# Mutating a nanobody against a KTSC domain-containing protein

The target was a KTSC domain-containing protein from Actinomycetota, possibly one domain of a longer chain.

Target sequence: MEQVVDLATRKSGSIAVALVWDRSDETLRVFAYDGLTGEEIVVPVSGEEAAEVYRHPFAYTARSVKSNHSAGN

Starting nanobody: EVQLVESGGGVVQPGGSLRLSCAASGFTISSYAMYWYRQAAGIERELIAAILAGDFAAYVDSVKGRFTISRDNSENTMYLQMNSLRAEDTGLYYCARARRRGIGGVGIRKAIDSWGQGTLVTVSS

The site combined hydrophobic strand residues of the target, including Leu7, Trp21 and Leu28, with a helical stretch bearing Gly47, Glu48, Ala51 and Tyr54. The nanobody met this surface with its three CDR loops and part of its framework.

All structures and binding effects described here were computed, and none was measured in an experiment. Numbering runs sequentially along each chain, without an antibody scheme. Each design was made by mutating the incumbent, the best nanobody so far.

## Tyr59→Ile and Arg109→Asn

Tyr59 in CDR2 formed a backbone-to-backbone hydrogen bond with target Leu7, while Arg109 in CDR3 grazed target Glu26. The double mutant ranked far lower than the starting design and had no reliable placement on the target. A β-branched isoleucine may have disturbed the backbone pairing, but the two effects could not be separated.

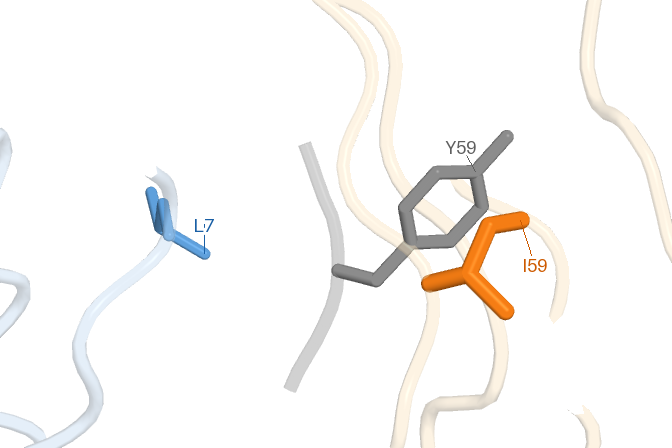
Tyr59→Ile beside target Leu7, with the old side chain in gray, the new one in orange and the target in blue. These views use one predicted model apiece and draw its polar contacts as dashes; the text goes by what most predictions agree on, which may be fewer bonds.

## Leu52→Asp and Arg101→Asn

Leu52 in CDR2 lightly touched target Leu19, Gly47, Ala50 and Ala51, and the backbone of Arg101 in CDR3 hydrogen-bonded to target Glu48. Predicted binding was greatly reduced, and no clear binding mode emerged. Burying a carboxylate among nonpolar groups is costly and could have contributed.

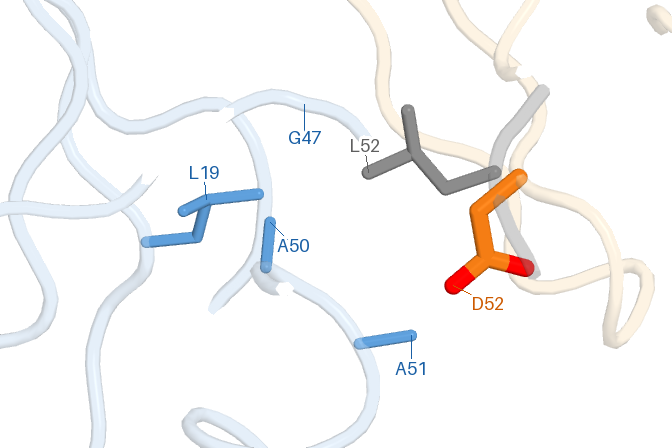
Leu52→Asp laid onto the earlier pose, with target Leu19, Gly47, Ala50 and Ala51.

## Arg100→Trp

Arg100 in CDR3 formed a salt bridge with target Glu48. With tryptophan there, the nanobody was predicted to bind far more weakly, and its position became uncertain. The likely cause was a bulky, neutral ring replacing a flexible cation next to an acidic residue.

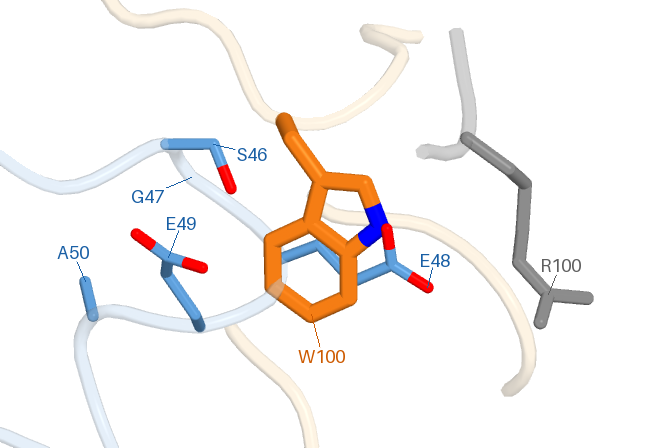
Arg100→Trp laid onto the earlier pose, with target Ser46 through Ala50.

## Phe56→Pro

Phe56 in CDR2 rested against target Ala8, Ala51 and Tyr54. Proline was computed to be highly unfavorable, leaving no dependable complex. It probably could not span strand and helix as the aromatic ring had, and it may also have distorted the loop.

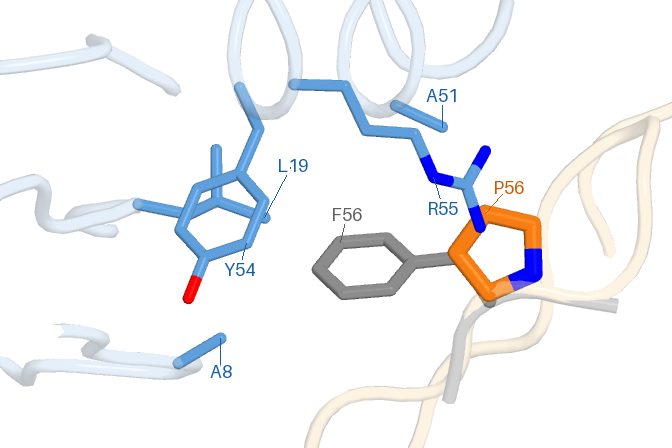
Phe56→Pro laid onto the earlier pose, with target Ala8, Leu19, Ala51, Tyr54 and Arg55.

## Leu52→Phe

Leu52, in marginal contact with target Leu19, Gly47, Ala50 and Ala51, was now mutated alone. This design was predicted to bind much more tightly and became the incumbent.

Phe52 packed against target Leu19, Leu28, Gly47 and Ala50, and binder Phe56 gained contact with target Leu19. The larger, flat side chain apparently filled a nonpolar hollow that leucine had left partly empty.

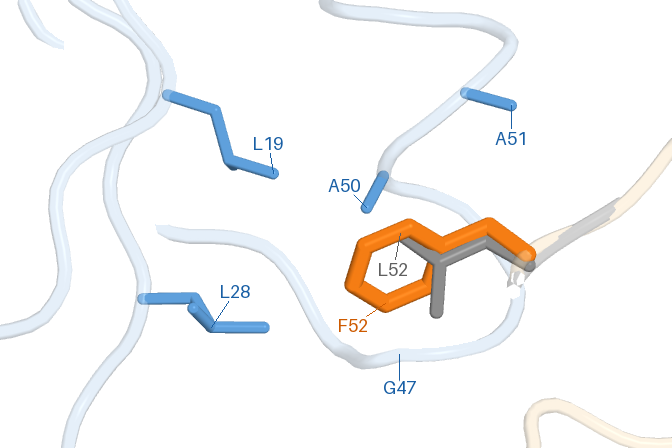
Leu52→Phe among target Leu19, Leu28, Gly47, Ala50 and Ala51.

## Phe52→Met

Methionine replaced the ring lying against target Leu19, Leu28, Gly47 and Ala50. The design ranked far below the incumbent and could not be placed reliably. Methionine is nonpolar too, so the hollow seemed to require the shape and rigidity of a ring as well as hydrophobicity.

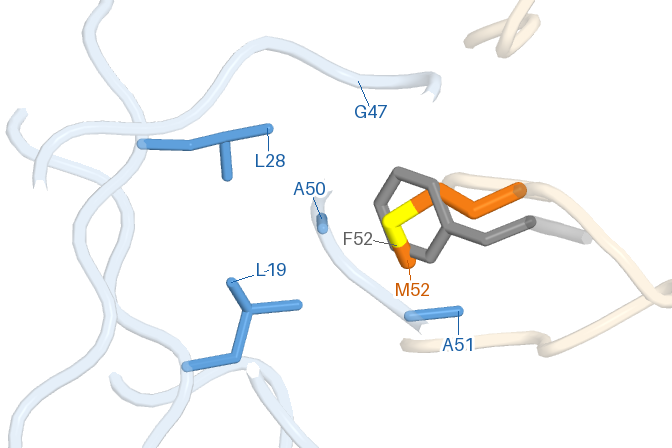
Phe52→Met among target Leu19, Leu28, Gly47, Ala50 and Ala51.

## Gly104→Tyr

Gly104 in CDR3 brushed target Pro44, Val45, Ser46 and Glu49. Predicted binding was reduced, although the tyrosine packed against target Pro44, Val45 and Arg63. The contacts did not explain the loss, which illustrated that added packing need not improve a design.

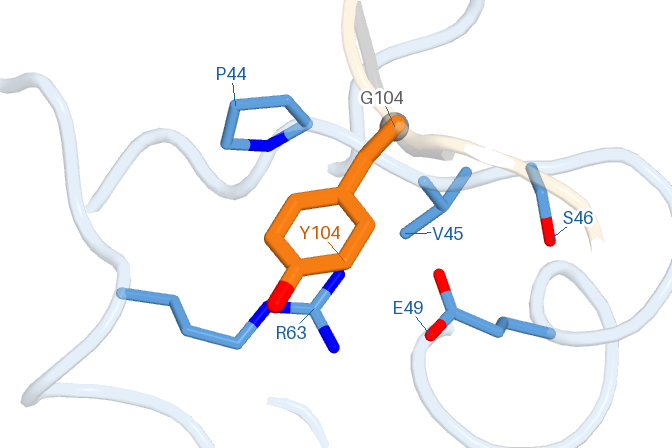
Gly104→Tyr with target Pro44, Val45, Ser46, Glu49 and Arg63.

## Ala33→Pro and Ile103→Ser

Ala33 in CDR1 sat against target Gly47, and Ile103 in CDR3 just reached target Ser46. The pair was computed to be unfavorable. Pro33 kept its contact, Ser103 made no lasting one, and binder Arg101 lost its backbone hydrogen bond to target Glu48. Either mutation might have nudged CDR3 out of position.

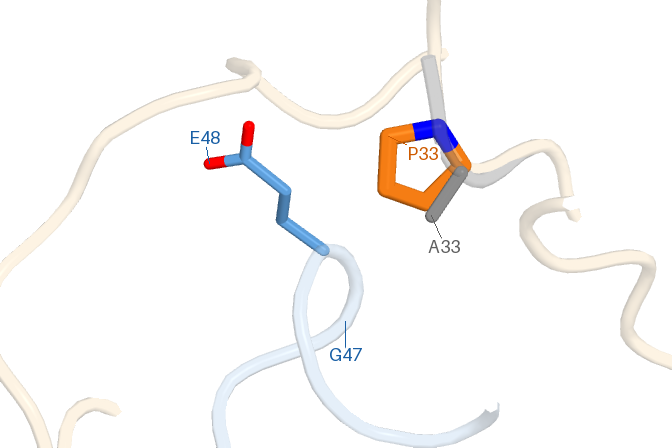
Ala33→Pro beside target Gly47 and Glu48.

## Gly104→Pro and Gly107→Tyr

Both CDR3 glycines made only glancing contacts, Gly104 with target Pro44, Val45, Ser46 and Glu49, and Gly107 with target Asp25, Glu26 and Thr27. Predicted binding was improved, and both mutations joined Phe52 in the incumbent.

Neither new residue touched the target steadily, but the nanobody shifted. Its Tyr35 now packed against target Trp21, Tyr37 hydrogen-bonded to target Glu26, and the Leu47 backbone hydrogen-bonded to target Arg23. In exchange, binder Phe56 left target Leu19, and binder Val60 left target Val5 and Trp21. Replacing flexible glycines may have reshaped CDR3 and so favored this new seating.

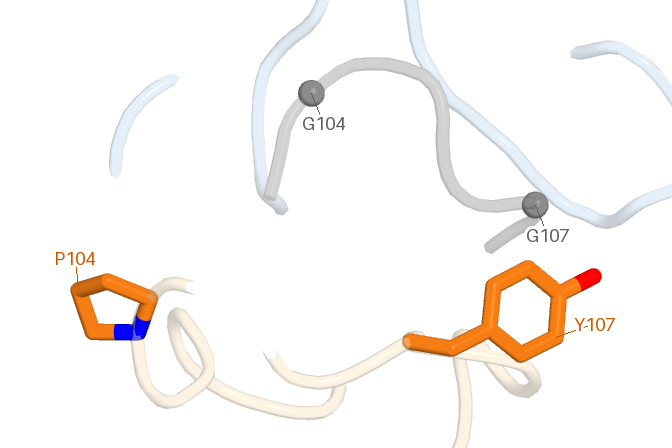
Gly104→Pro and Gly107→Tyr, with the old binder laid onto the new pose and no target residue close enough to draw.

## Ala58→Tyr and Ala111→Asn

Ala58 in CDR2 contacted target Leu7, and Ala111 in CDR3 lay against target Trp21 and Glu26. The design ranked far lower, with no convincing arrangement of the two proteins. One or both sites probably lacked room for a larger side chain.

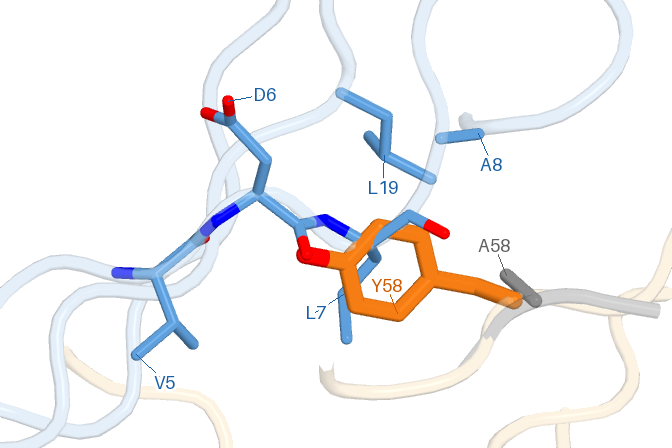
Ala58→Tyr laid onto the earlier pose, with target Val5 through Ala8 and Leu19.

## Phe52→Trp and Tyr59→Met

Phe52 occupied the hollow by target Leu19 and Leu28, while Tyr59 paired with the backbone of target Leu7. The mutant was predicted to bind far more weakly and had no well-defined position. Tryptophan may have overfilled the hollow, although the change at position 59 could also have been responsible.

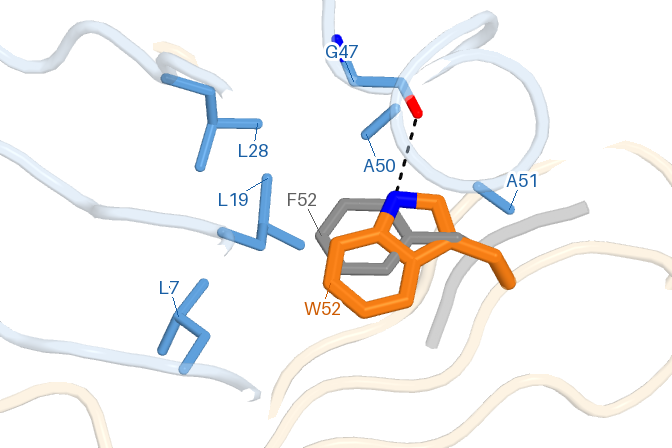
Phe52→Trp with target Leu7, Leu19, Leu28, Gly47, Ala50 and Ala51.

## Gly54→Glu and Ile108→Val

In the incumbent, neither Gly54 in CDR2 nor Ile108 in CDR3 made a persistent target contact. The design ranked higher, and both mutations were carried forward.

Glu54 formed a salt bridge with target Arg55, whereas Val108 found no steady partner. The new charge pair was the likelier reason, though neither mutation was tested alone.

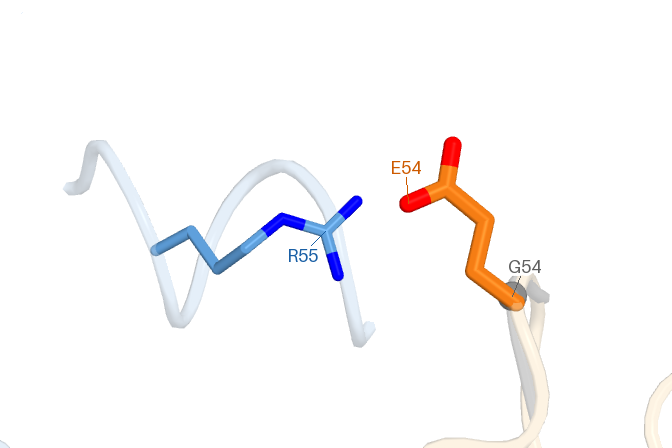
Gly54→Glu beside target Arg55.

## Tyr35→Asp and Arg100→His

Tyr35 in CDR1 leaned on target Trp21, and Arg100 by now met target Glu48 through packing. Together the mutations were computed to be strongly unfavorable, and no trustworthy complex resulted. Aspartate was probably a poor neighbor for the indole ring, and histidine offered less reach and charge than arginine.

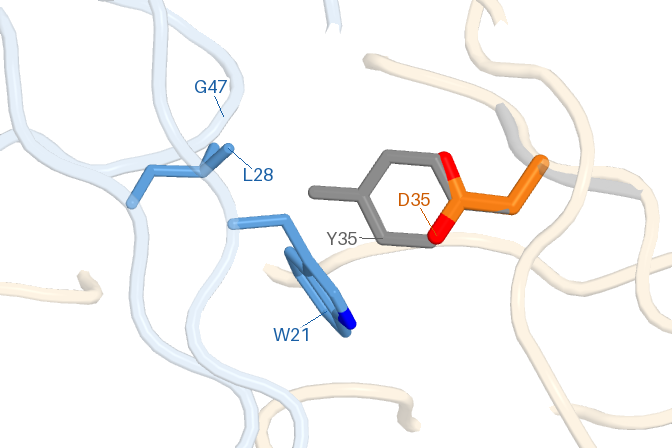
Tyr35→Asp laid onto the earlier pose, with target Trp21, Leu28 and Gly47.

## Phe52→Tyr and Arg101→Gly

Phe52 nestled among target Leu19, Leu28, Gly47 and Ala50. Arg101 contacted target Ser46 and bonded through its backbone to target Glu48. Predicted binding was sharply reduced, with the interface left unresolved. A buried hydroxyl may have lacked a partner, and glycine may have loosened CDR3.

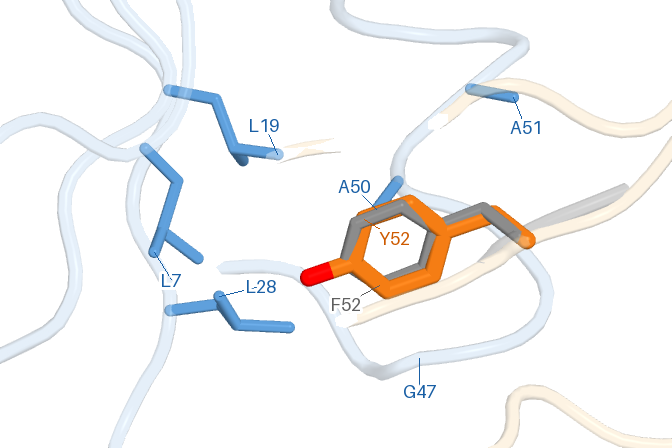
Phe52→Tyr laid onto the earlier pose, with target Leu7, Leu19, Leu28, Gly47, Ala50 and Ala51.

## Gly105→Gln

Gly105 in CDR3 had no stable contact with the target. Predicted binding was essentially unchanged, so the incumbent stayed. Glutamine made no stable contact either, suggesting a position that faced solvent.

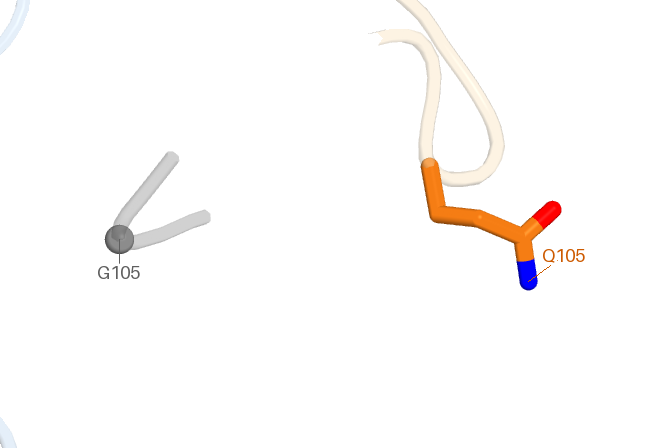
Gly105→Gln, with the old binder laid onto the new pose and no target residue near enough to show.

## Glu54→Gly and Arg100→Ala

Glu54 was paired with target Arg55, and Arg100 lay along target Glu48. The design ranked lower. It kept a defined interface, but the salt bridge vanished, Ala100 only grazed target Glu48, and binder Arg101 lost its packing against target Ser46. Any of these losses could have contributed.

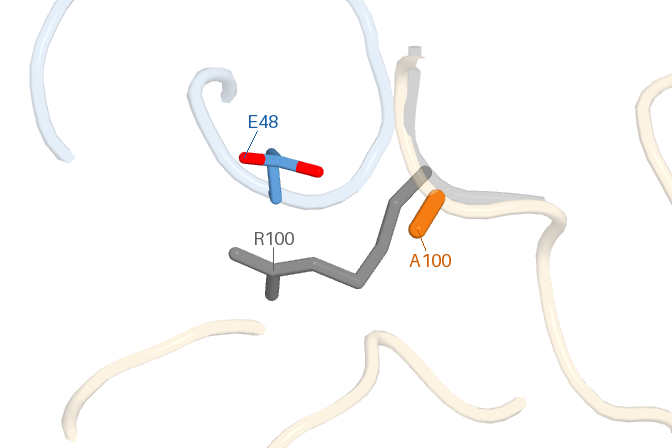
Arg100→Ala beside target Glu48.

## Tyr35→Leu and Ala111→Lys

Tyr35 contacted target Trp21, and Ala111 sat against target Glu26. This nanobody was predicted to bind much more weakly, and its orientation was unclear. Lysine could in principle have paired with the glutamate but perhaps did not fit, while leucine may have been a poor substitute for aromatic packing.

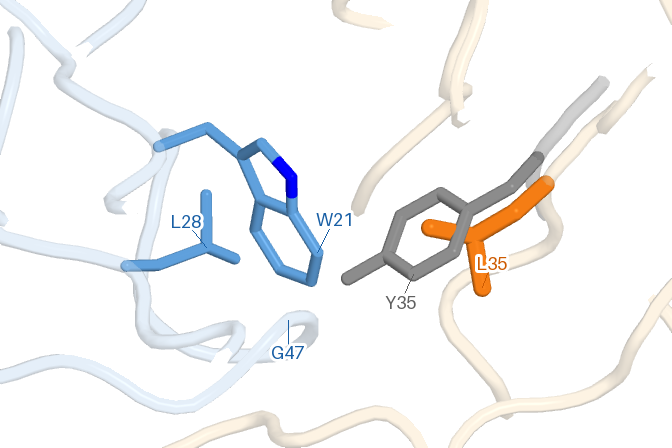
Tyr35→Leu with target Trp21, Leu28 and Gly47.

## Ala58→Trp and Arg100→His

Ala58 rested on target Leu7, and Arg100 on target Glu48. The combination ranked far lower and gave no reliable binding mode. Crowding at position 58 would fit the earlier tyrosine result, but His100 had also appeared in a much lower-ranked design, so the cause remained open.

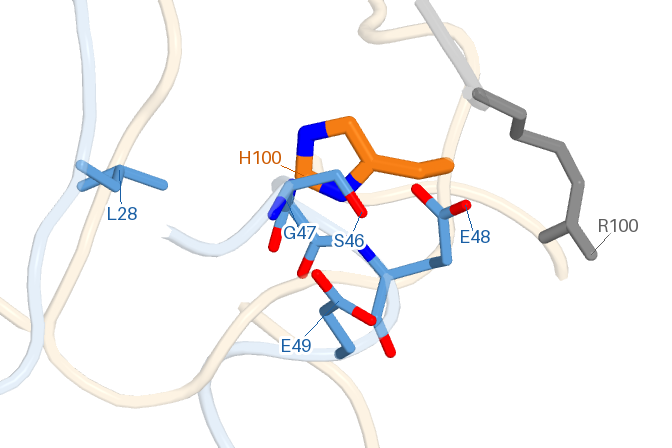
Arg100→His laid onto the earlier pose, with target Leu28 and Ser46 through Glu49.

## Arg100→Ala and Arg101→Ser

Both arginines engaged target Glu48, and Arg101 also lay against target Ser46. Predicted binding was greatly reduced, and the nanobody had no settled placement. Because an interface had survived Ala100 earlier, suspicion fell on the loss of Arg101, alone or together with its neighbor.

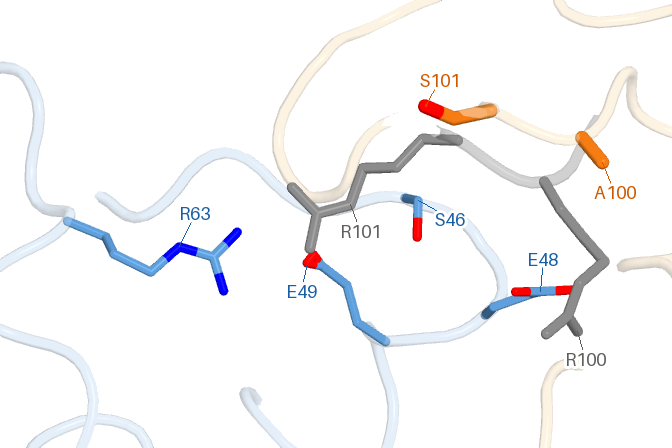
Arg100→Ala and Arg101→Ser with target Ser46, Glu48, Glu49 and Arg63.

## The final design

The best design carried Leu52→Phe, Gly54→Glu, Gly104→Pro, Gly107→Tyr and Ile108→Val. It ranked far higher than the starting nanobody, and its interface was predicted with confidence.

Final sequence: EVQLVESGGGVVQPGGSLRLSCAASGFTISSYAMYWYRQAAGIERELIAAIFAEDFAAYVDSVKGRFTISRDNSENTMYLQMNSLRAEDTGLYYCARARRRGIPGVYVRKAIDSWGQGTLVTVSS

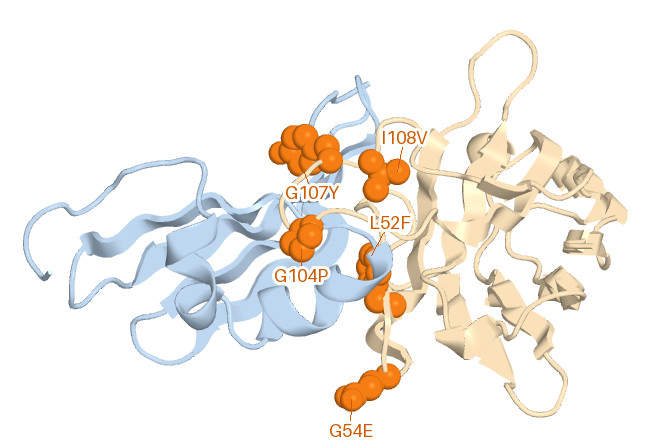
The final complex, with the target in pale blue, the binder in pale orange and the mutated side chains as orange spheres.

## What the predictions favored

The predictions favored a nonpolar core built from CDR2. Phe52 filled the hollow by target Leu19 and Leu28, Phe56 spanned target Ala8, Ala51 and Tyr54, and small Ala58 and the Tyr59 backbone met target Leu7. Nearby, binder Tyr35 and Leu47 covered target Trp21, and binder Ala33 fitted against target Gly47.

Around this core, they favored complementary polar groups: binder Glu54 and Glu46 opposite target Arg55 and Arg23, binder Tyr37 bonded to target Glu26, and binder Arg100 and Arg101 beside target Glu48. In CDR3, Pro104 and Tyr107 were favored as a pair, probably through loop shape.

The clearest things to avoid were a flexible aliphatic side chain at binder position 52, proline at 56, tryptophan at 100 and, less severely, tyrosine at 104. With less certainty, paired mutations also argued against polar or oversized residues at 52, larger residues at 58 and 111, and replacing Tyr35, Tyr59 or Arg101.